Researcher: The target is a peroxiredoxin from Actinomycetes, with this sequence: MTATPADSAPSITLAAPPRPRSMAPELTVDLVGGGRWSLSEQQPAAFTMIVFYRGLHCPVCRNQLAAIRDSADELARLGVEPIGISAENQERAERIRDDWNLSELPLGYNLPLETMREWGLFVSTAAGDNEPEVFPEPATFLVDGEHRIYYASLTSMPFGRPQLAELLGGIDFVTSNDYPARGDS

The starting minibinder is: GFRFVRYENDEYTMYFIFDDDDDEDDYDDSNALASLFYYYGYLMVEVNQVIYRVQNEEEAEEIVERYLAQ

This is the structural model for those sequences.
């Protein structure tokens, strides 16, 4: 045995992103504007696009979500239903909606740390007063109508997110050609 | 030329960059050519989802001009 857990060693839960083709982990969050949003209830024509983001403190997140808002017609044409999800509380999530002009984009909030771990997200603790105590670094997932993971892109820093126009072109290709999910081994 | 329009934000300093000839009624962020913001004291411009570190507004303008010239 190359690794034997010691009885006294602290246990570290190492989360990995869910593999493509596997069932997406549970995801239920509070929704800005009222109610709760649950991934298991979504029936997109092609994909639910889940954008996990850092929070109100992050101008790069603002620009990413604004680009998604501005691509609403193309997303609809492609059968993609987007949602932005953060660990922000209600008050700060409502400020995100209002300050970033995102009334047309679903915004989930109160993302639990346990859920961040189940989705394999990189997690940061606050480095300044304007940051949430604990929050995910950016990640984008595409989940199909049968609630299986199709695509995952994760970064450990504010930068290095998928460029939306390129991602939309890729979505167009895979849906038009019935291209199978990859990265499942 | 370009016009830098500050967007009110308690969390960080951000400006949106518009063509100087744009109508003021078009100062919606969806019509902006780029954004300019500070991140931990570093000035950055984002044009078409690509982020560049810049030293000042003049460098940001040069990047926007390059993008528009394609």
């Amino acid at each position: 045995m190359t690794a034997t857990p010691a009885d006294s060693a602290p246990s570290i839960t190492l989360a990995a992103p869910p593999r493509p083709r596997s069932m997406a982990p549970e995801l239920t969050v509070d929704l800005v504007g009222g109610g709760r949003w649950s991934l298991s209830e979504q029936q997109p024509a092609a994909f639910t696009m889940i954008v996990f983001y850092r929070g109100l403190h992050c101008p790069v997140c603002r620009n990413q979500l604004a680009a998604i808002r501005d691509s609403a017609d193309e997303l609809a044409r492609l059968g993609v239903e987007p949602i932005g999800i953060s660990a922000e509380n209600q008050e700060r999530a409502e400020r995100i909606r209002d300050d970033w002009n995102l009334s047309e984009l679903p915004l989930g909030y109160n993302l639990p740390l346990e859920t961040m771990r189940e989705w394999g997200l990189f997690v940061s603790t606050a480095a300044g007063d304007n940051e949430p105590e604990v929050f995910p670094e950016p990640a984008t997932f595409l989940v199909d109508g049968e609630h299986r993971i199709y695509y995952a892109s994760l970064t450990s820093m504010p930068f290095g997110r998928p460029q939306l126009a390129e991602l939309l072109g890729g979505i167009d290709f895979v849906t038009s050609n019935d291209y199978p999910a990859r990265g499942d081994s | 030329g370009f016009r830098f329009v500050r967007y009110e934000n308690d969390e960080y300093t951000m400006y949106f960059i518009f063509d100087d000839d744009d109508d003021e009624d078009d100062y919606d962020d969806s019509n902006a050519l780029a954004s300019l913001f500070y991140y931990y004291g570093y000035l950055m411009v984002e044009v078409n989802q690509v982020i560049y570190r810049v030293q000042n507004e003049e460098e940001a303008e040069e990047i926007v001009e390059r993008y528009l010239a394609q």

Modeller: Every structure and binding outcome here comes from prediction, and none from measurement.

Researcher: Binder loop residue N48 hydrogen-bonds through its backbone to the target's Q163. Is N48T a help, a hindrance, or neither?

Modeller: A large predicted hindrance, so N48 stays. The mutant cannot be placed reliably on the target. Threonine branches close to the backbone and may distort this loop.

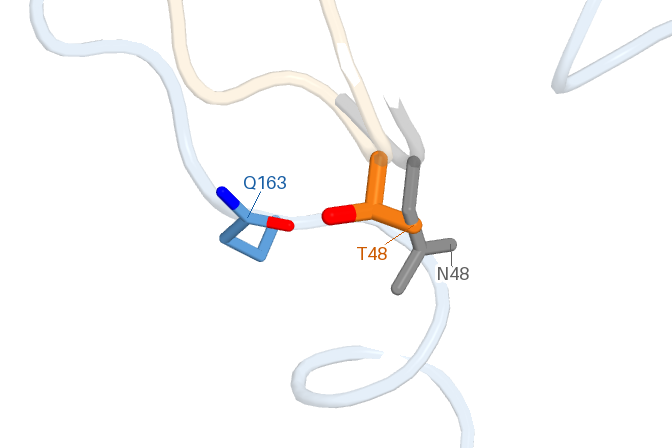
N48T beside target Q163, with the old side chain gray, the new one orange and target residues blue. Each close-up shows one of several predicted models, with close polar atoms joined by dashes; the text goes by what most predictions agree on, which may be fewer bonds.

Researcher: Consider S30N, at a loop serine that grazes the target's R69 and D70. Does it raise, lower, or preserve binding?

Modeller: It lowers predicted binding, so S30 remains. Asparagine brushes the same residues, leaving the loss unexplained.

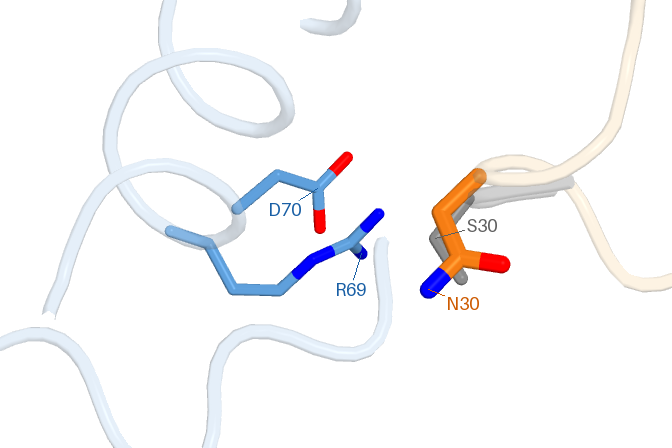
S30N with target R69 and D70.

Researcher: S35, on the binder's third strand, hydrogen-bonds to target N63. Would binding be better or worse after S35T?

Modeller: Better, as modelled, and T35 enters the parent sequence. Threonine keeps the hydrogen bond and also rests against N63, probably through its extra methyl group.

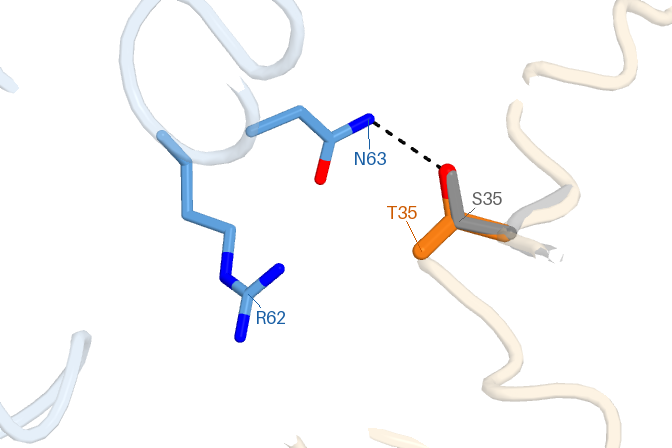
S35T with target R62 and N63.

Researcher: Binder loop residue E11 touches target L56, forms salt bridges with R92 and R95, and bonds through its backbone to N130. Does E11D bind more poorly, as my colleague thinks?

Modeller: No, predicted binding is comparable, and E11 stays. Aspartate retains both salt bridges and contacts L56 and N130, so the shorter reach seems sufficient.

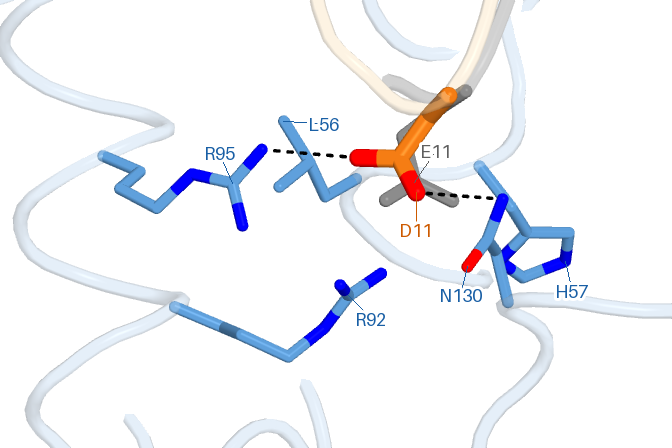
E11D among target L56, R92, R95 and N130.

Researcher: E46, on the binder's fourth strand, lies against target N63 and hydrogen-bonds to it. Does E46Y reduce binding?

Modeller: Yes, predicted binding falls sharply, so E46 is retained. Tyrosine still touches N63 but bonds to its backbone. The bulky ring may be a poor substitute for a carboxylate at this polar spot.

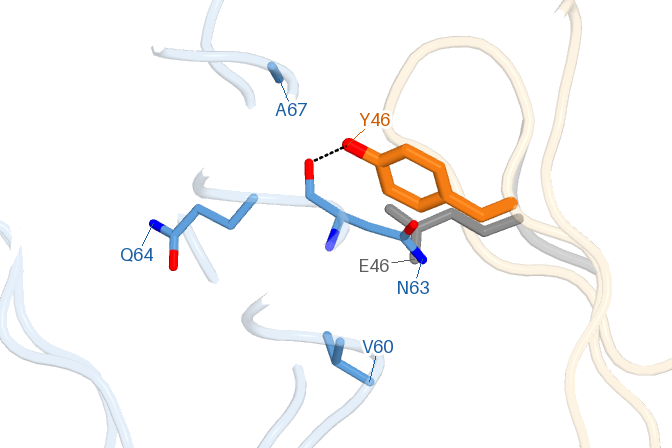
E46Y with target V60, N63, Q64 and A67.

Researcher: Binder loop residue Y12 touches target H57 and P59 and hydrogen-bonds to W100, while the binder's T35 touches and bonds to target N63. Would you keep or drop a mutant with Y12F and T35N?

Modeller: Either way; computed binding hardly shifts, so the parent sequence stands. F12 loses the hydrogen bond but contacts target H57, C58, P59, R62 and W100. N35 keeps the bond to N63 without the packing. A gain might offset a loss, but neither mutation is tested alone.

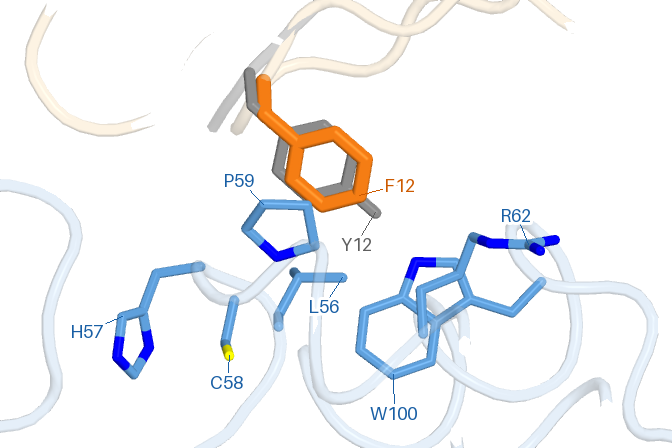
Y12F among target H57, C58, P59, R62 and W100.

Researcher: Binder loop residue Q49 rests on target Q163 and bonds to the backbone of L164. What is your verdict on Q49E: help, hindrance, or neither?

Modeller: A predicted help, and E49 is carried forward. It lies against Q163 and L164 and bonds to the backbones of both L164 and A165, although binder N48 loses its bond to Q163. A carboxylate can accept hydrogen bonds from neighbouring backbone NH groups, which probably suits the start of this target helix.

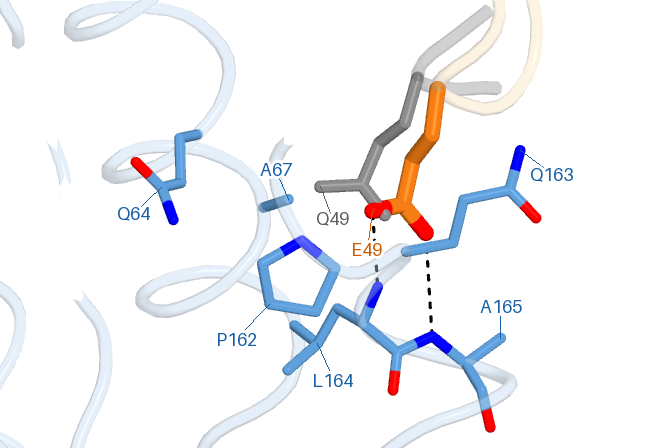
Q49E with target Q163, L164 and A165.

Researcher: Take T35S, where the binder's threonine both touches and bonds to target N63. Does binding rise, fall, or hold?

Modeller: It is predicted to fall, so T35 stays. Serine keeps the hydrogen bond and gives up the packing, again suggesting that the methyl group is useful.

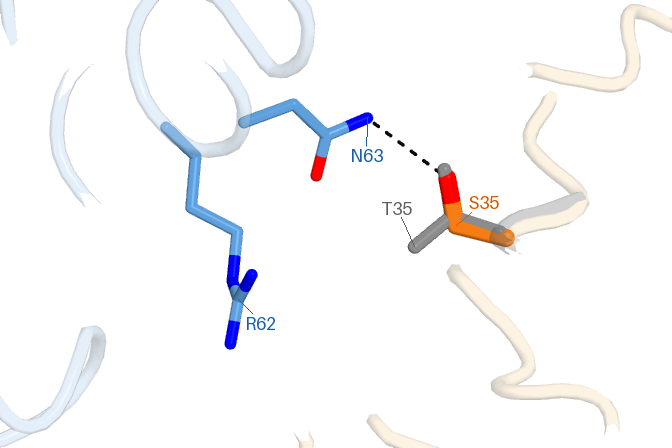
T35S with target R62 and N63.

Researcher: The binder's S30 skims target R69 and D70, and its E49 contacts Q163 and L164 while bonding to the L164 and A165 backbones. Is binding better or worse with S30V and E49Q together?

Modeller: Worse, by prediction, and neither is adopted. V30 settles against D70, while Q49 lacks the bond to A165. That lost bond fits the earlier comparison of glutamine and glutamate, though valine's share cannot be separated.

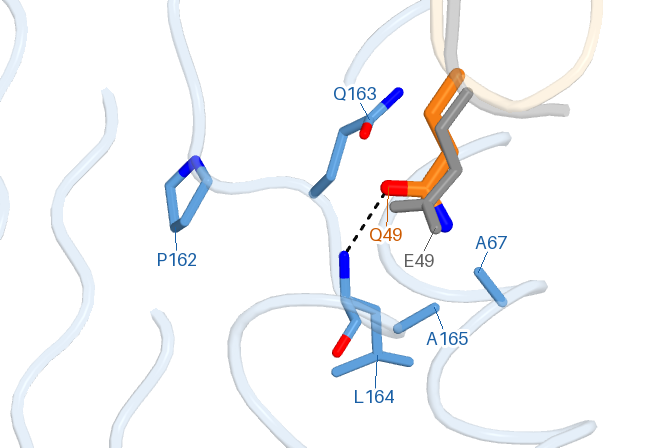
E49Q with target Q163, L164 and A165.

Researcher: Y39, on the binder's third strand, hydrogen-bonds to target R54 and sits against P59, P158 and F159. My colleague expects Y39D to weaken binding. Do you agree?

Modeller: Yes, modelled binding is far weaker, so Y39 remains. Aspartate retains only the P59 contact. Binder Y40 gains a bond to R54, but E49 loses its bond to A165. Replacing a broad ring with a small charged group probably leaves this nonpolar patch poorly covered.

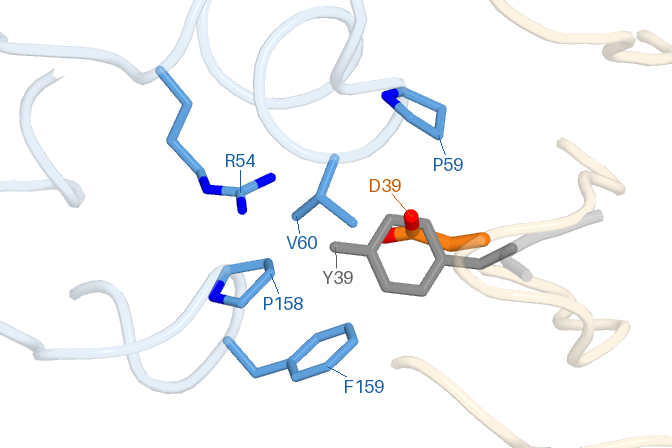
Y39D with target R54, P59, P158 and F159.

Researcher: On the binder's fourth strand, M44 touches target F159 and V47 makes no lasting target contact. Does combining M44F and V47I reduce binding?

Modeller: No, it increases predicted binding, and both join the parent sequence. F44 meets F159, while I47 still has no consistent target partner. Binder Y39 adds contacts with target C58 and V60, and Y40 bonds to R54, though T35 stops packing against N63. Pairing two aromatic rings may help, as may isoleucine's support of the strand, but the gain cannot be assigned to either.

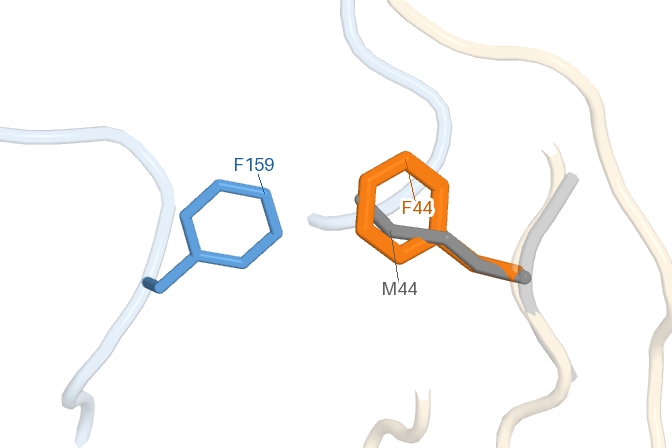
M44F beside target F159.

Researcher: M14, on the binder's second strand, lies against target P59 and R62. Would you keep M14R or drop it?

Modeller: Drop it; computed binding suffers badly. Arginine loses P59 and brings a positive charge close to R62, which probably repels it. Binder Y12 also trades its bond to W100 for one to the H57 backbone, and Y40 loses its bond to R54.

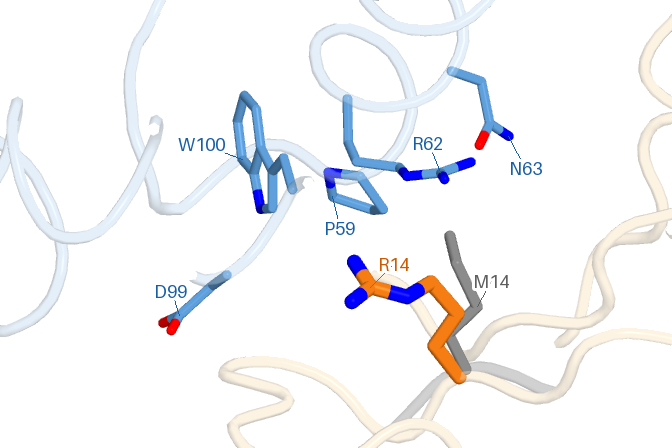
M14R with target P59, R62 and W100.

Researcher: The binder's N48 now only brushes target Q163. Does N48Q help, hinder, or do neither?

Modeller: Neither, really, in the prediction, so N48 stays. Glutamine has no persistent target contact, and binder T35 regains its packing against N63. Since this unbranched residue is tolerated, threonine's earlier penalty may reflect loop shape more than a lost contact.

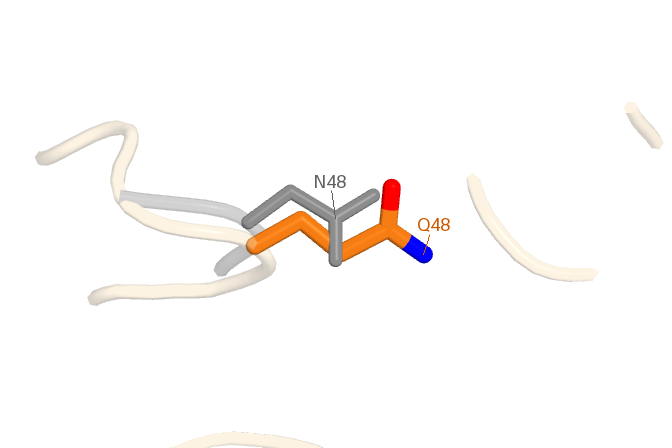
N48Q, with no target residue near enough to draw.

Researcher: Consider E11Q. The binder's glutamate now touches target L56 and N130 and pairs with R92 and R95. Is binding raised, lowered, or preserved?

Modeller: Preserved, as modelled, and the parent sequence is unchanged. Glutamine gives up the salt bridges but hydrogen-bonds to R92, touches L56 and H57, and bonds through its backbone to N130. The charge seems dispensable when other polar contacts replace it.

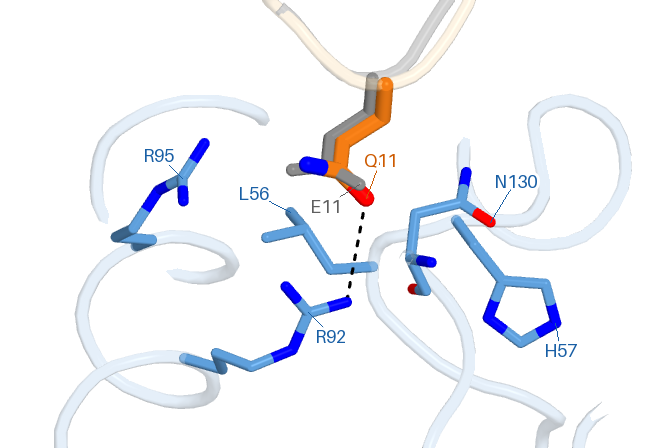
E11Q among target L56, H57, R92, R95 and N130.

Researcher: Binder E49 bonds to the target backbone at L164 and A165, while V50, on the binder's fifth strand, grazes Q163. Would E49M with V50T bind better or worse?

Modeller: Worse, the prediction suggests, so both are left out. M49 touches Q163 and L164 and bonds through its own backbone to Q163, while T50 remains marginal. Losing the carboxylate's two hydrogen bonds is a plausible cause, though V50T may contribute.

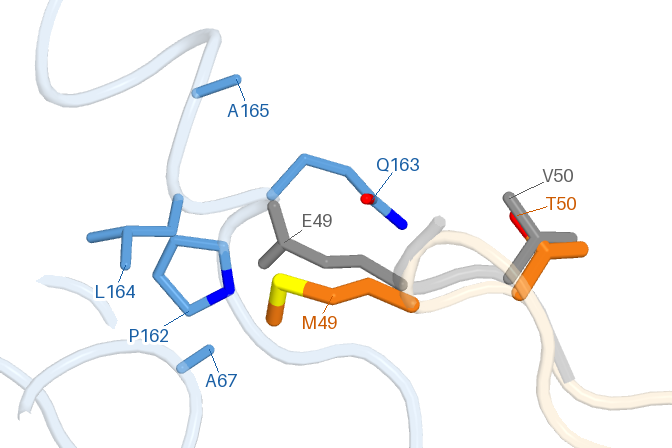
E49M and V50T with target Q163, L164 and A165.

Researcher: Binder M14 contacts target P59 and R62. Is my colleague justified in thinking that M14E binds more poorly than the parent sequence?

Modeller: Yes, the predicted loss is large, and M14 stays. Glutamate forms a salt bridge with R62 but leaves P59. Binder Y39 also loses C58 and V60, and Y40 its bond to R54. Both charges fare badly here, which suggests that methionine's nonpolar fit against P59 is what matters.

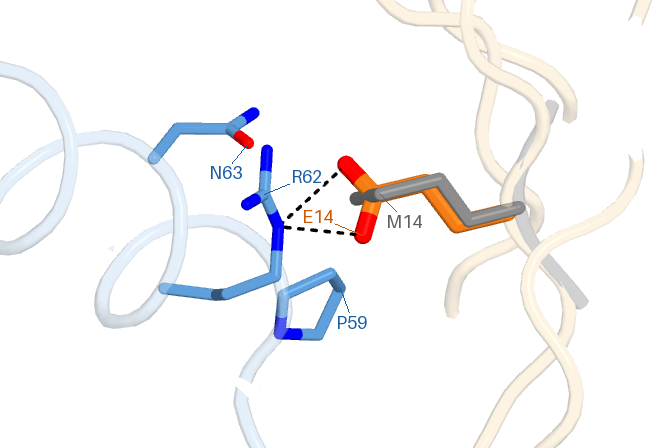
M14E with target P59, R62 and N63.

Researcher: Binder loop residue D29 forms salt bridges with target R62 and R69. Does D29W weaken binding?

Modeller: Yes, it is expected to weaken it greatly, so D29 remains. Tryptophan loses both bridges and only skims target N101. Its large neutral ring apparently offers nothing to replace the charge pairing.

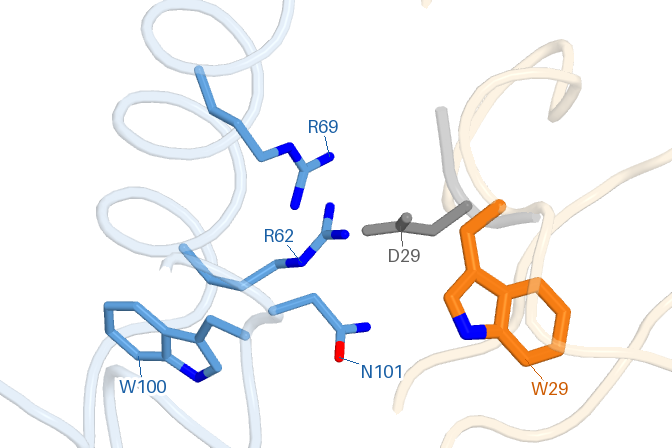
D29W with target R62, R69, W100 and N101.

Researcher: Binder E49 nestles against target Q163 and L164, bonding to the L164 and A165 backbones. Is E49T one to keep or drop?

Modeller: Drop it; predicted binding is much poorer. Threonine loses both bonds and scarcely reaches Q163 and L164, although binder T35 again packs against N63. The short, branched side chain probably cannot span the gap to the helix.

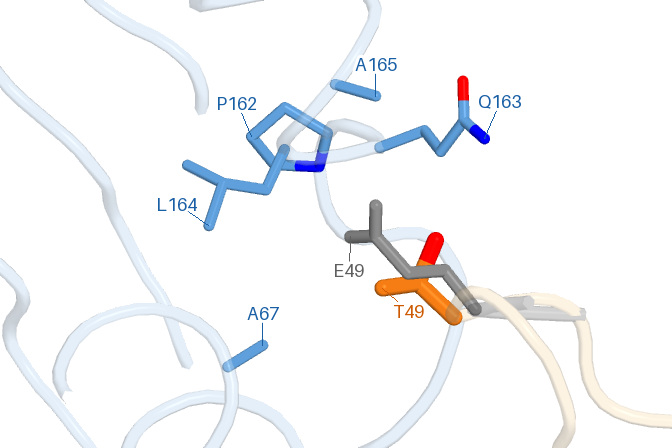
E49T with target Q163, L164 and A165.

Researcher: Which design comes out best overall?

Modeller: The one carrying S35T, M44F, V47I and Q49E. It is predicted to bind far better than the start, with a confidently modelled interface. Its sequence is: GFRFVRYENDEYTMYFIFDDDDDEDDYDDSNALATLFYYYGYLFVEINEVIYRVQNEEEAEEIVERYLAQ

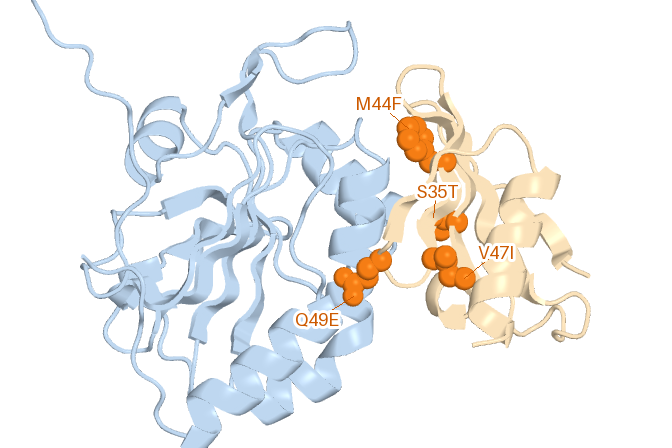
The final complex, with the target pale blue, the binder pale orange and side chains that differ from the start as orange spheres.

Researcher: What does this target want from a binder?

Modeller: The predictions favor nonpolar cover over the target's P59, V60, P158 and F159. The clearest cases are the binder's methionine at 14 and tyrosine at 39, which also bonds to target R54. Binder F37 and I51 share that surface but are untested, and F44 is supported only in combination with I47.

Around that patch, they favor well-placed acidic residues on the binder: D29 against target R62 and R69, E46 at N63, and E49 reaching the backbone of L164 and A165. Threonine is preferred to serine at binder position 35, also beside N63, while position 11 accepts glutamate, aspartate or glutamine.

They argue against either charge at 14, aspartate at 39, bulky aromatics at 29 or 46, asparagine at 30, and threonine at 48 or 49. Even a new salt bridge can be a poor trade when it costs contact with the nonpolar patch.